Side-chain substitutions in a minibinder against a Cytophagales response regulator

A phenylalanine at the start of a helix marked the site on the target, a response regulator from Cytophagales. Beside it lay a proline-containing loop and a second helix bearing both hydrophobic and acidic residues. All structures were computed, and every change in binding reflects how a structure prediction model rated that variant's interface, not a measurement.

Target sequence: MLLPQSSASKSKIFLVDDDEDDRFLFLDAINEYKSLVDCEQFTDGEMLMSILSNAETLPDAIFLDLNLPKCNGIECLDYVRQRLGNHLTKVYIISTSSSPRMIETTKAKGATLYIRKPDNFGTLKNLIGIAVQQIFAAKPLPFYLNELVDE

Starting 70-residue binder: QRIPPIEMFYQIKRRFPGPALTLETITDALAEPYERGQASPAEVEIVRRRLEAHLRRLQRKARRAARARQ

Predicted complex (target, then binder):
Amino acid sequence: MLLPQSSASKSKIFLVDDDEDDRFLFLDAINEYKSLVDCEQFTDGEMLMSILSNAETLPDAIFLDLNLPKCNGIECLDYVRQRLGNHLTKVYIISTSSSPRMIETTKAKGATLYIRKPDNFGTLKNLIGIAVQQIFAAKPLPFYLNELVDE
Amino acid sequence: QRIPPIEMFYQIKRRFPGPALTLETITDALAEPYERGQASPAEVEIVRRRLEAHLRRLQRKARRAARARQ
């Protein structure tokens, strides 16, 4: 992707995950996009909801872990979609679960894509990269993004 | 084949969730890639330090959860 100048605003991404090591892994996975995206980290859903309630800055995408303290990920997803409505912000779910019920529930609540944490980091990095690339260019993708990988 | 430190960290963290992670399981899990020539001693040490830090965070989290149940 060619951008006009490095001084152009980066896309804003929010990461919501209470596990410091999962946040480290995520930042490593998006490091190759560091010239294009700026990632702000939140450790619980209450912080996320507080920031979104101010409406000063809306992110281009939110990567949301479903297992959060104080406000579980489903509650956070509900709030985000109620607050943002039809706003263009992408909401990407990252979870350890491949439960069809969970995938269907998050889709019905307005999540953009669902990523199940795979068995190896290389695959996780690939899936996160596909989601990040979607921020910049429309691309038809299956809701359960893991369908694109062969393990 | 070589296994990068980040991959070792990710896989071991997934293999030993929560209470399954101990200093012993960290040591045992890291011995294999070292003995197979898949990682250098320096790479193993980087991953060991990060896994031990992760273990300390898990223990702190468990302690906080125990207090909140009172």

The binder met the target through its first and third helices. Each mutant was made from, and compared with, the current lead, initially the starting design.

Tyr10→Lys, in the binder's first helix, gave a far poorer predicted binder. The tyrosine had nestled among target Leu25, Leu124 and the stretch from Pro118 to Phe121, hydrogen bonding to the Pro118 backbone. With lysine, the binder could not be placed reliably, perhaps because a flexible, charged chain filled this largely nonpolar pocket poorly.

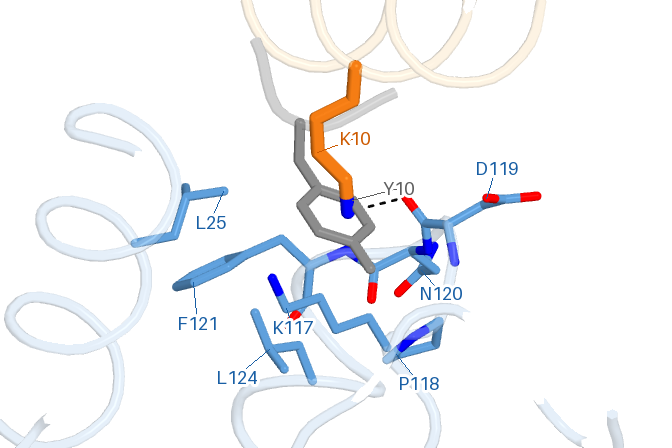
Tyr10→Lys near target Leu25, Pro118 and Phe121, with the old side chain in gray, the new one in orange and target residues in blue. Only one of the repeated predictions is pictured each time, with dashes for its possible hydrogen bonds; only those that persist from model to model count as bonds in the text.

Ile6→Gln, one turn earlier, was predicted to weaken binding greatly. Isoleucine had rested against target Phe24, Leu25, Asp28 and Phe121, whereas glutamine reached only Phe121. A polar amide was probably a poor match for this mostly hydrophobic surface.

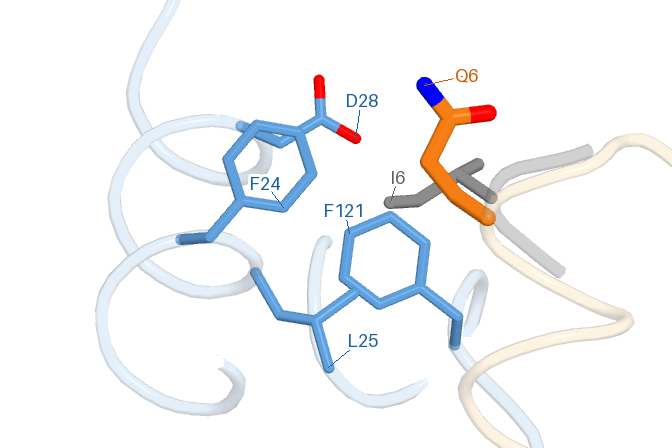
Ile6→Gln beside target Phe24, Leu25, Asp28 and Phe121.

With Phe9→Met, also in the first helix, predicted affinity decreased sharply. Methionine kept the contacts with target Asp21 and Leu25 and added Phe24, but binder His54 lost its hydrogen bond and packing with Asp21. The rigid ring may have helped organize this part of the interface.

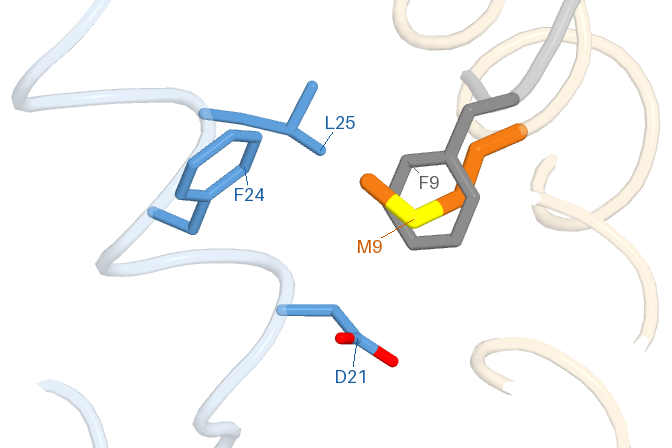
Phe9→Met with target Asp21, Phe24 and Leu25.

Tyr10→Ile underperformed badly in silico. The tyrosine's contacts gave way to an uncertain binding arrangement. Hydrophobicity alone seemed insufficient here, since a short, branched side chain offers neither the ring's reach nor a hydrogen bond to target Pro118.

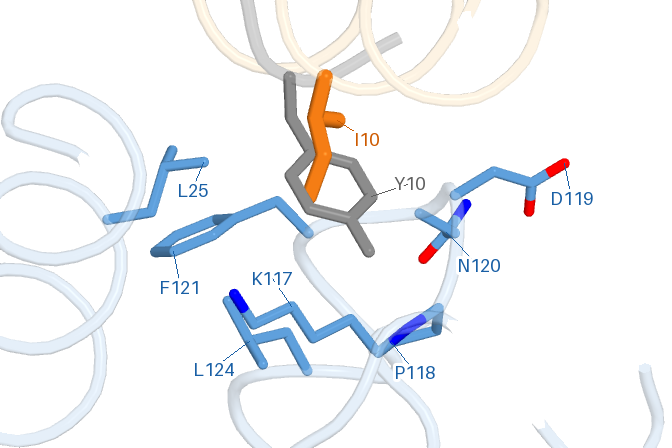
Tyr10→Ile among target Leu25, Pro118, Phe121 and Leu124.

His54→Asn, in the binder's third helix, left predicted binding essentially unchanged and was not kept. Like histidine, asparagine lay against target Asp21 and hydrogen bonded to it, suggesting that either polar group could serve this role.

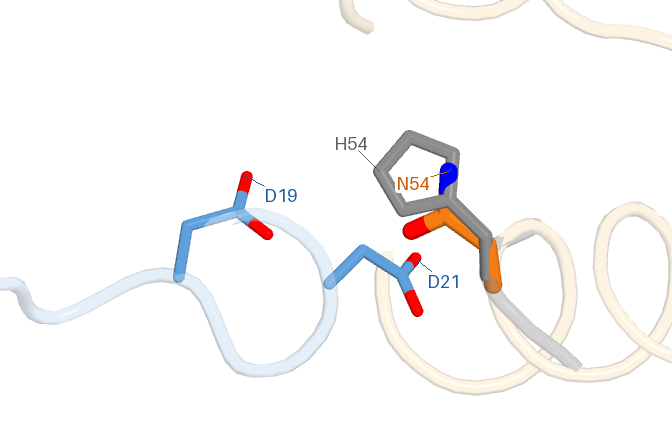
His54→Asn beside target Asp19 and Asp21.

Arg14→Phe, in the first helix, produced a better predicted binder and became the current lead. Arginine had formed a salt bridge with target Asp119 and hydrogen bonds to the backbone of Lys117 and Pro118, but it also sat near the like charge of target Arg116. Phenylalanine instead lay against Pro118 and Asp119. Relief from repulsion, together with a ring resting on proline, plausibly outweighed the lost polar bonds.

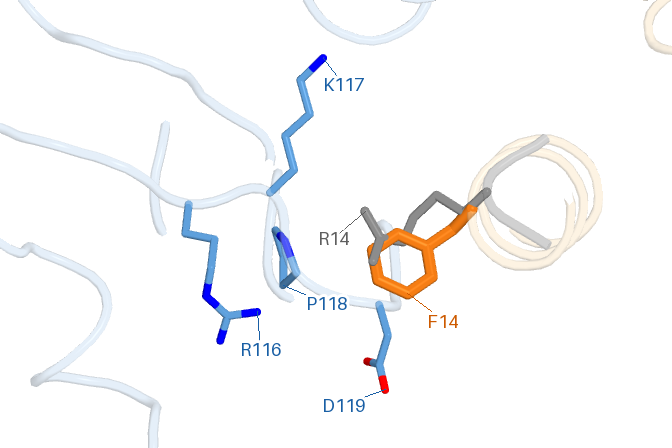
Arg14→Phe alongside target Arg116, Lys117, Pro118 and Asp119.

On the lead now carrying Phe14, Tyr10→Arg was expected to hurt binding severely. No dependable model of the complex emerged. Although arginine has a flat end that can donate hydrogen bonds, its charge probably suited the tyrosine's pocket between target Leu25 and Phe121 poorly.

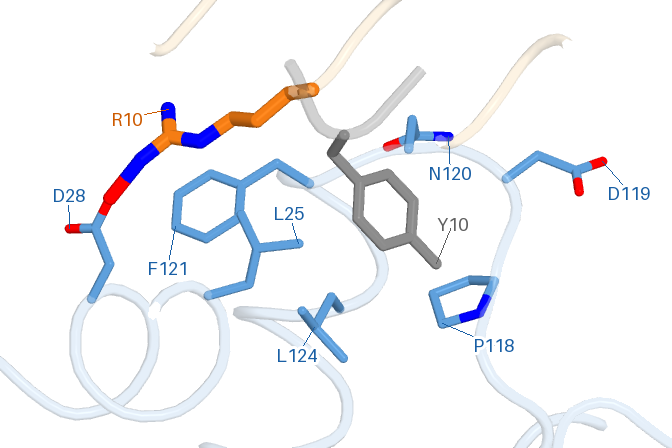
Tyr10→Arg with target Leu25, Asp28, Pro118 and Phe121.

Tyr10→Phe caused a large decrease in predicted affinity. Removing only the hydroxyl left the binder's placement uncertain. This pointed to the hydrogen bond with the target Pro118 backbone as an important part of the tyrosine's contribution.

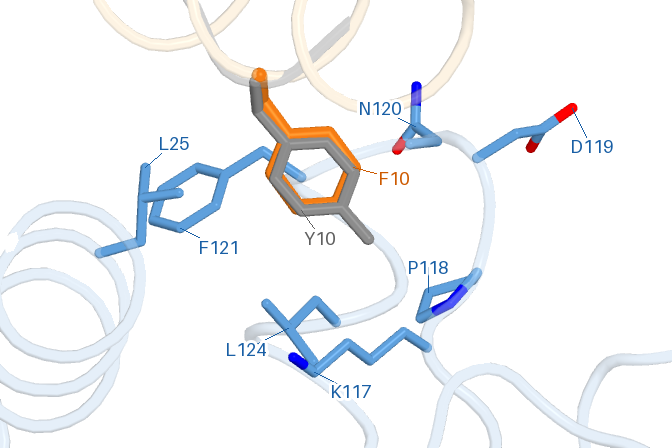
Tyr10→Phe near target Leu25 and residues Lys117 to Phe121.

Tyr10→Lys, this time alongside Phe14, fell far behind the current lead in silico. The complex again had no reliable arrangement, so the new ring on the target loop apparently could not compensate for the tyrosine's packing and hydrogen bond.

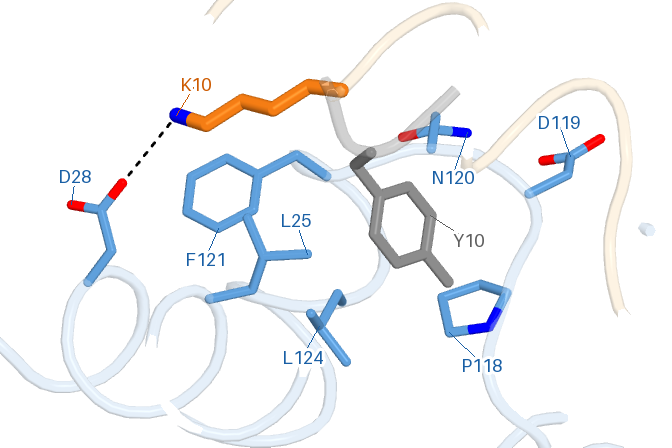
Tyr10→Lys among target Leu25, Asp28, Pro118 and Phe121.

Phe9→Met in the Phe14 background yielded a much poorer predicted binder. As before, methionine added target Phe24 to its neighbors while binder His54 disengaged from target Asp21. The repeated pattern suggested that a gained contact can be outweighed by disturbance nearby.

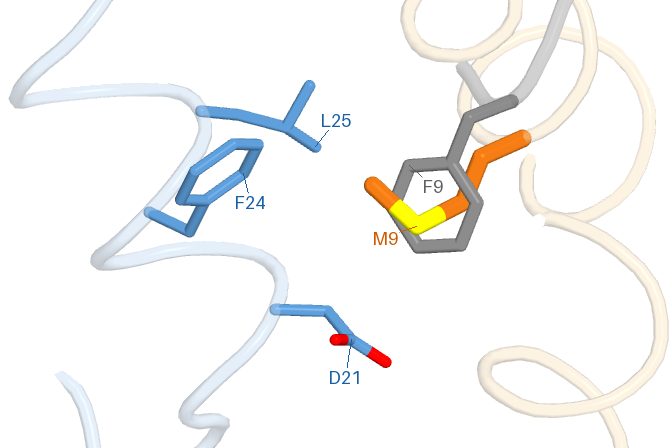
Phe9→Met beside target Asp21, Phe24 and Leu25.

Lys13→Tyr, in the first helix, was predicted to weaken binding substantially. Lysine had formed salt bridges with target Asp19 and Asp22 while lying against Asp21. Tyrosine touched Asp21 and Leu25 and hydrogen bonded to Asp22, and binder Glu7 lost contact with target Asn120. A neutral ring evidently made a poor replacement for positive charge at this acidic cluster.

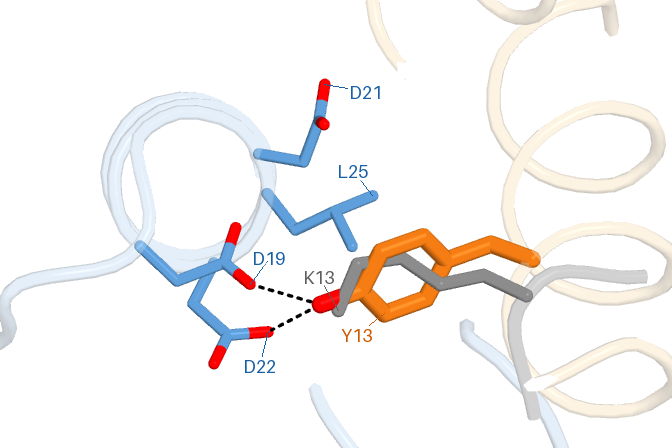
Lys13→Tyr with target Asp19, Asp21, Asp22 and Leu25.

Ile6→Met underperformed the current lead in silico. Methionine met target Phe24, Leu25, Asp28 and Phe121 just as isoleucine had, so the contacts did not explain the decline. The milder penalty than with glutamine was consistent with a preference for nonpolar side chains.

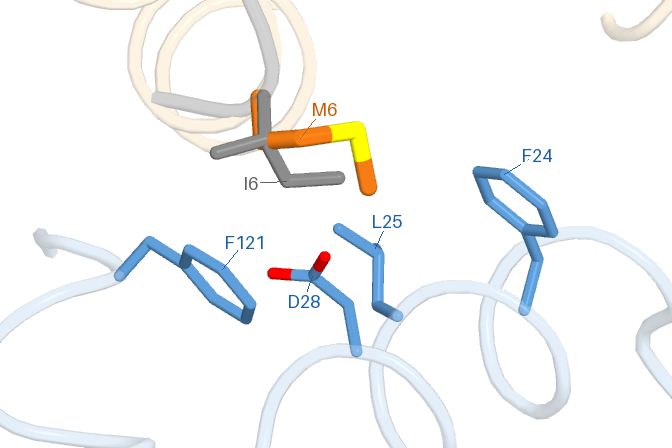
Ile6→Met against target Phe24, Leu25, Asp28 and Phe121.

With His54→Arg, predicted affinity increased, and the substitution joined Phe14 in the current lead. Arginine still lay against target Asp21 but replaced histidine's hydrogen bond with salt bridges to Asp19 and Asp21. Binder Lys13 gave up its own bridge to Asp19. A longer, positively charged side chain appeared to suit the acidic cluster well enough to cover that loss.

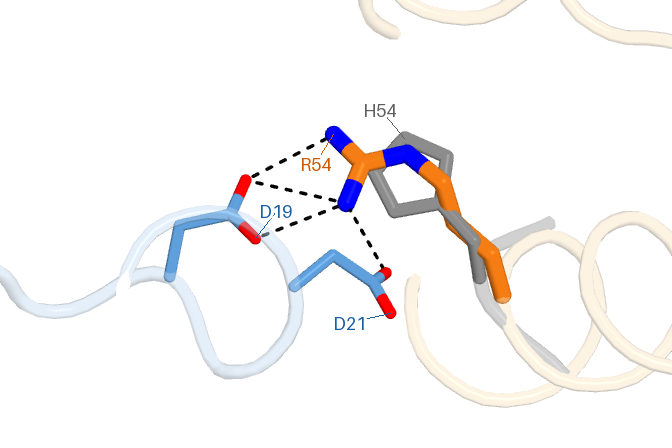
His54→Arg near target Asp19 and Asp21.

Tyr10→Arg, made in the lead containing Phe14 and Arg54, was a far poorer predicted binder. Arginine stayed against target Leu25 and Phe121 but left the Pro118 loop and paired with Asp28, and the binder shifted. Binder Phe14 picked up target Leu25, Asn120 and Phe121, while binder Ile6 lost Leu25, Asp28 and Phe121. The new salt bridge seemed to come at the expense of the first helix's original seating.

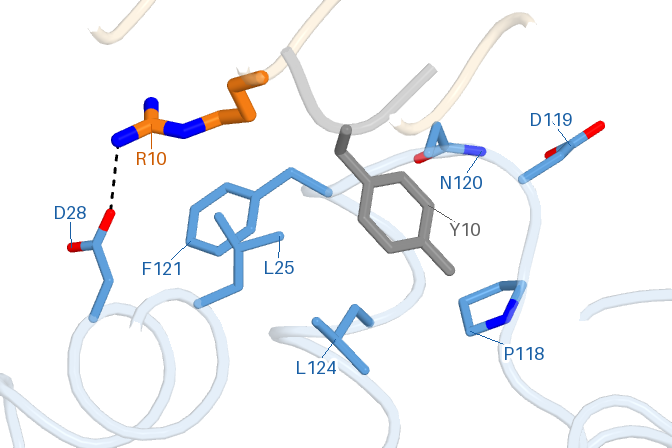
Tyr10→Arg beside target Leu25, Asp28, Pro118 and Phe121.

Lys61→Gln, in the third helix, made no appreciable difference in silico and was not carried forward. In the current lead, lysine only grazed target Asp18, and glutamine found no lasting partner. Binder Arg50 gained a salt bridge with target Asp21. Position 61 appeared to be peripheral.

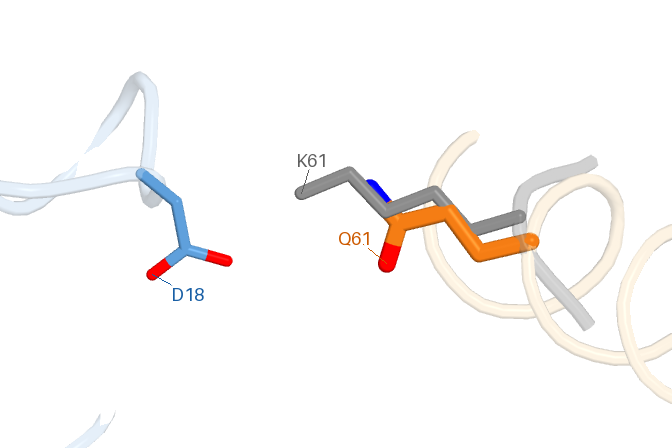
Lys61→Gln near target Asp18.

Arg54→Tyr was expected to hurt binding, so arginine was retained. Tyrosine remained against target Asp21 but could not form the salt bridges to Asp19 and Asp21. Binder Lys13 and Arg57 now paired with Asp19, and binder Arg50 with Asp21, without making up the deficit. This supported a benefit from positive charge at position 54 itself.

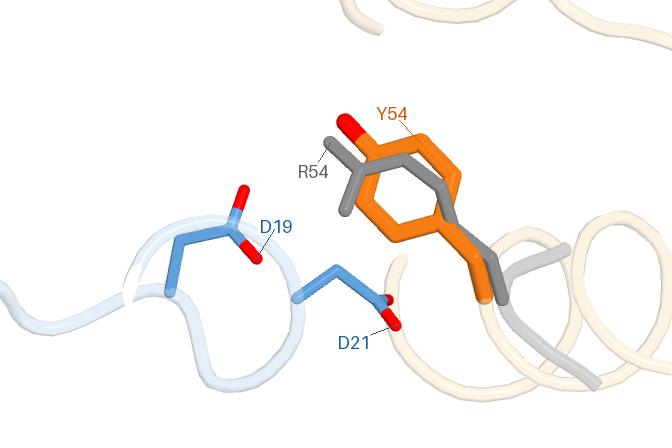
Arg54→Tyr with target Asp19 and Asp21.

The best design overall carried Arg14→Phe and His54→Arg. It was a far better predicted binder than the starting design, and its interface was modelled with confidence.

Final sequence: QRIPPIEMFYQIKFRFPGPALTLETITDALAEPYERGQASPAEVEIVRRRLEARLRRLQRKARRAARARQ

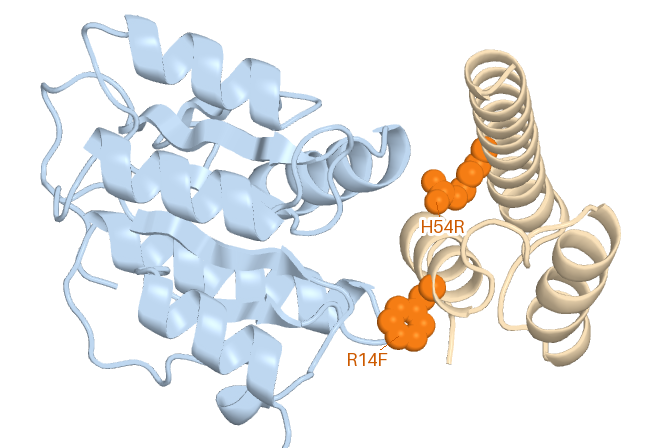
The whole final complex, with the target in pale blue, the binder in pale orange and the substituted side chains Phe14 and Arg54 as orange spheres.

Taken together, the predictions favored a first helix seated on the target's hydrophobic patch around Phe24, Leu25 and Phe121. There the binder did best with isoleucine at position 6, phenylalanine at 9 and tyrosine at 10, whose hydroxyl reached the target Pro118 backbone. At binder position 14, a neutral aromatic ring was preferred to a positive charge near target Arg116. Binder Glu7 hydrogen bonded to the backbone of target Phe121 and Gly122, binder Arg50 rested on Phe24, and binder Arg57 paired with Glu20 and Asp21, although these positions were never varied.

Opposite the target's acidic stretch from Asp19 to Asp22, the predictions favored positive side chains, with lysine at binder position 13 and arginine at 54, while position 61 tolerated losing its charge. They disfavored every tested replacement of Tyr10, even phenylalanine, as well as glutamine or methionine at 6, methionine at 9, and tyrosine in place of the charges at 13 and 54.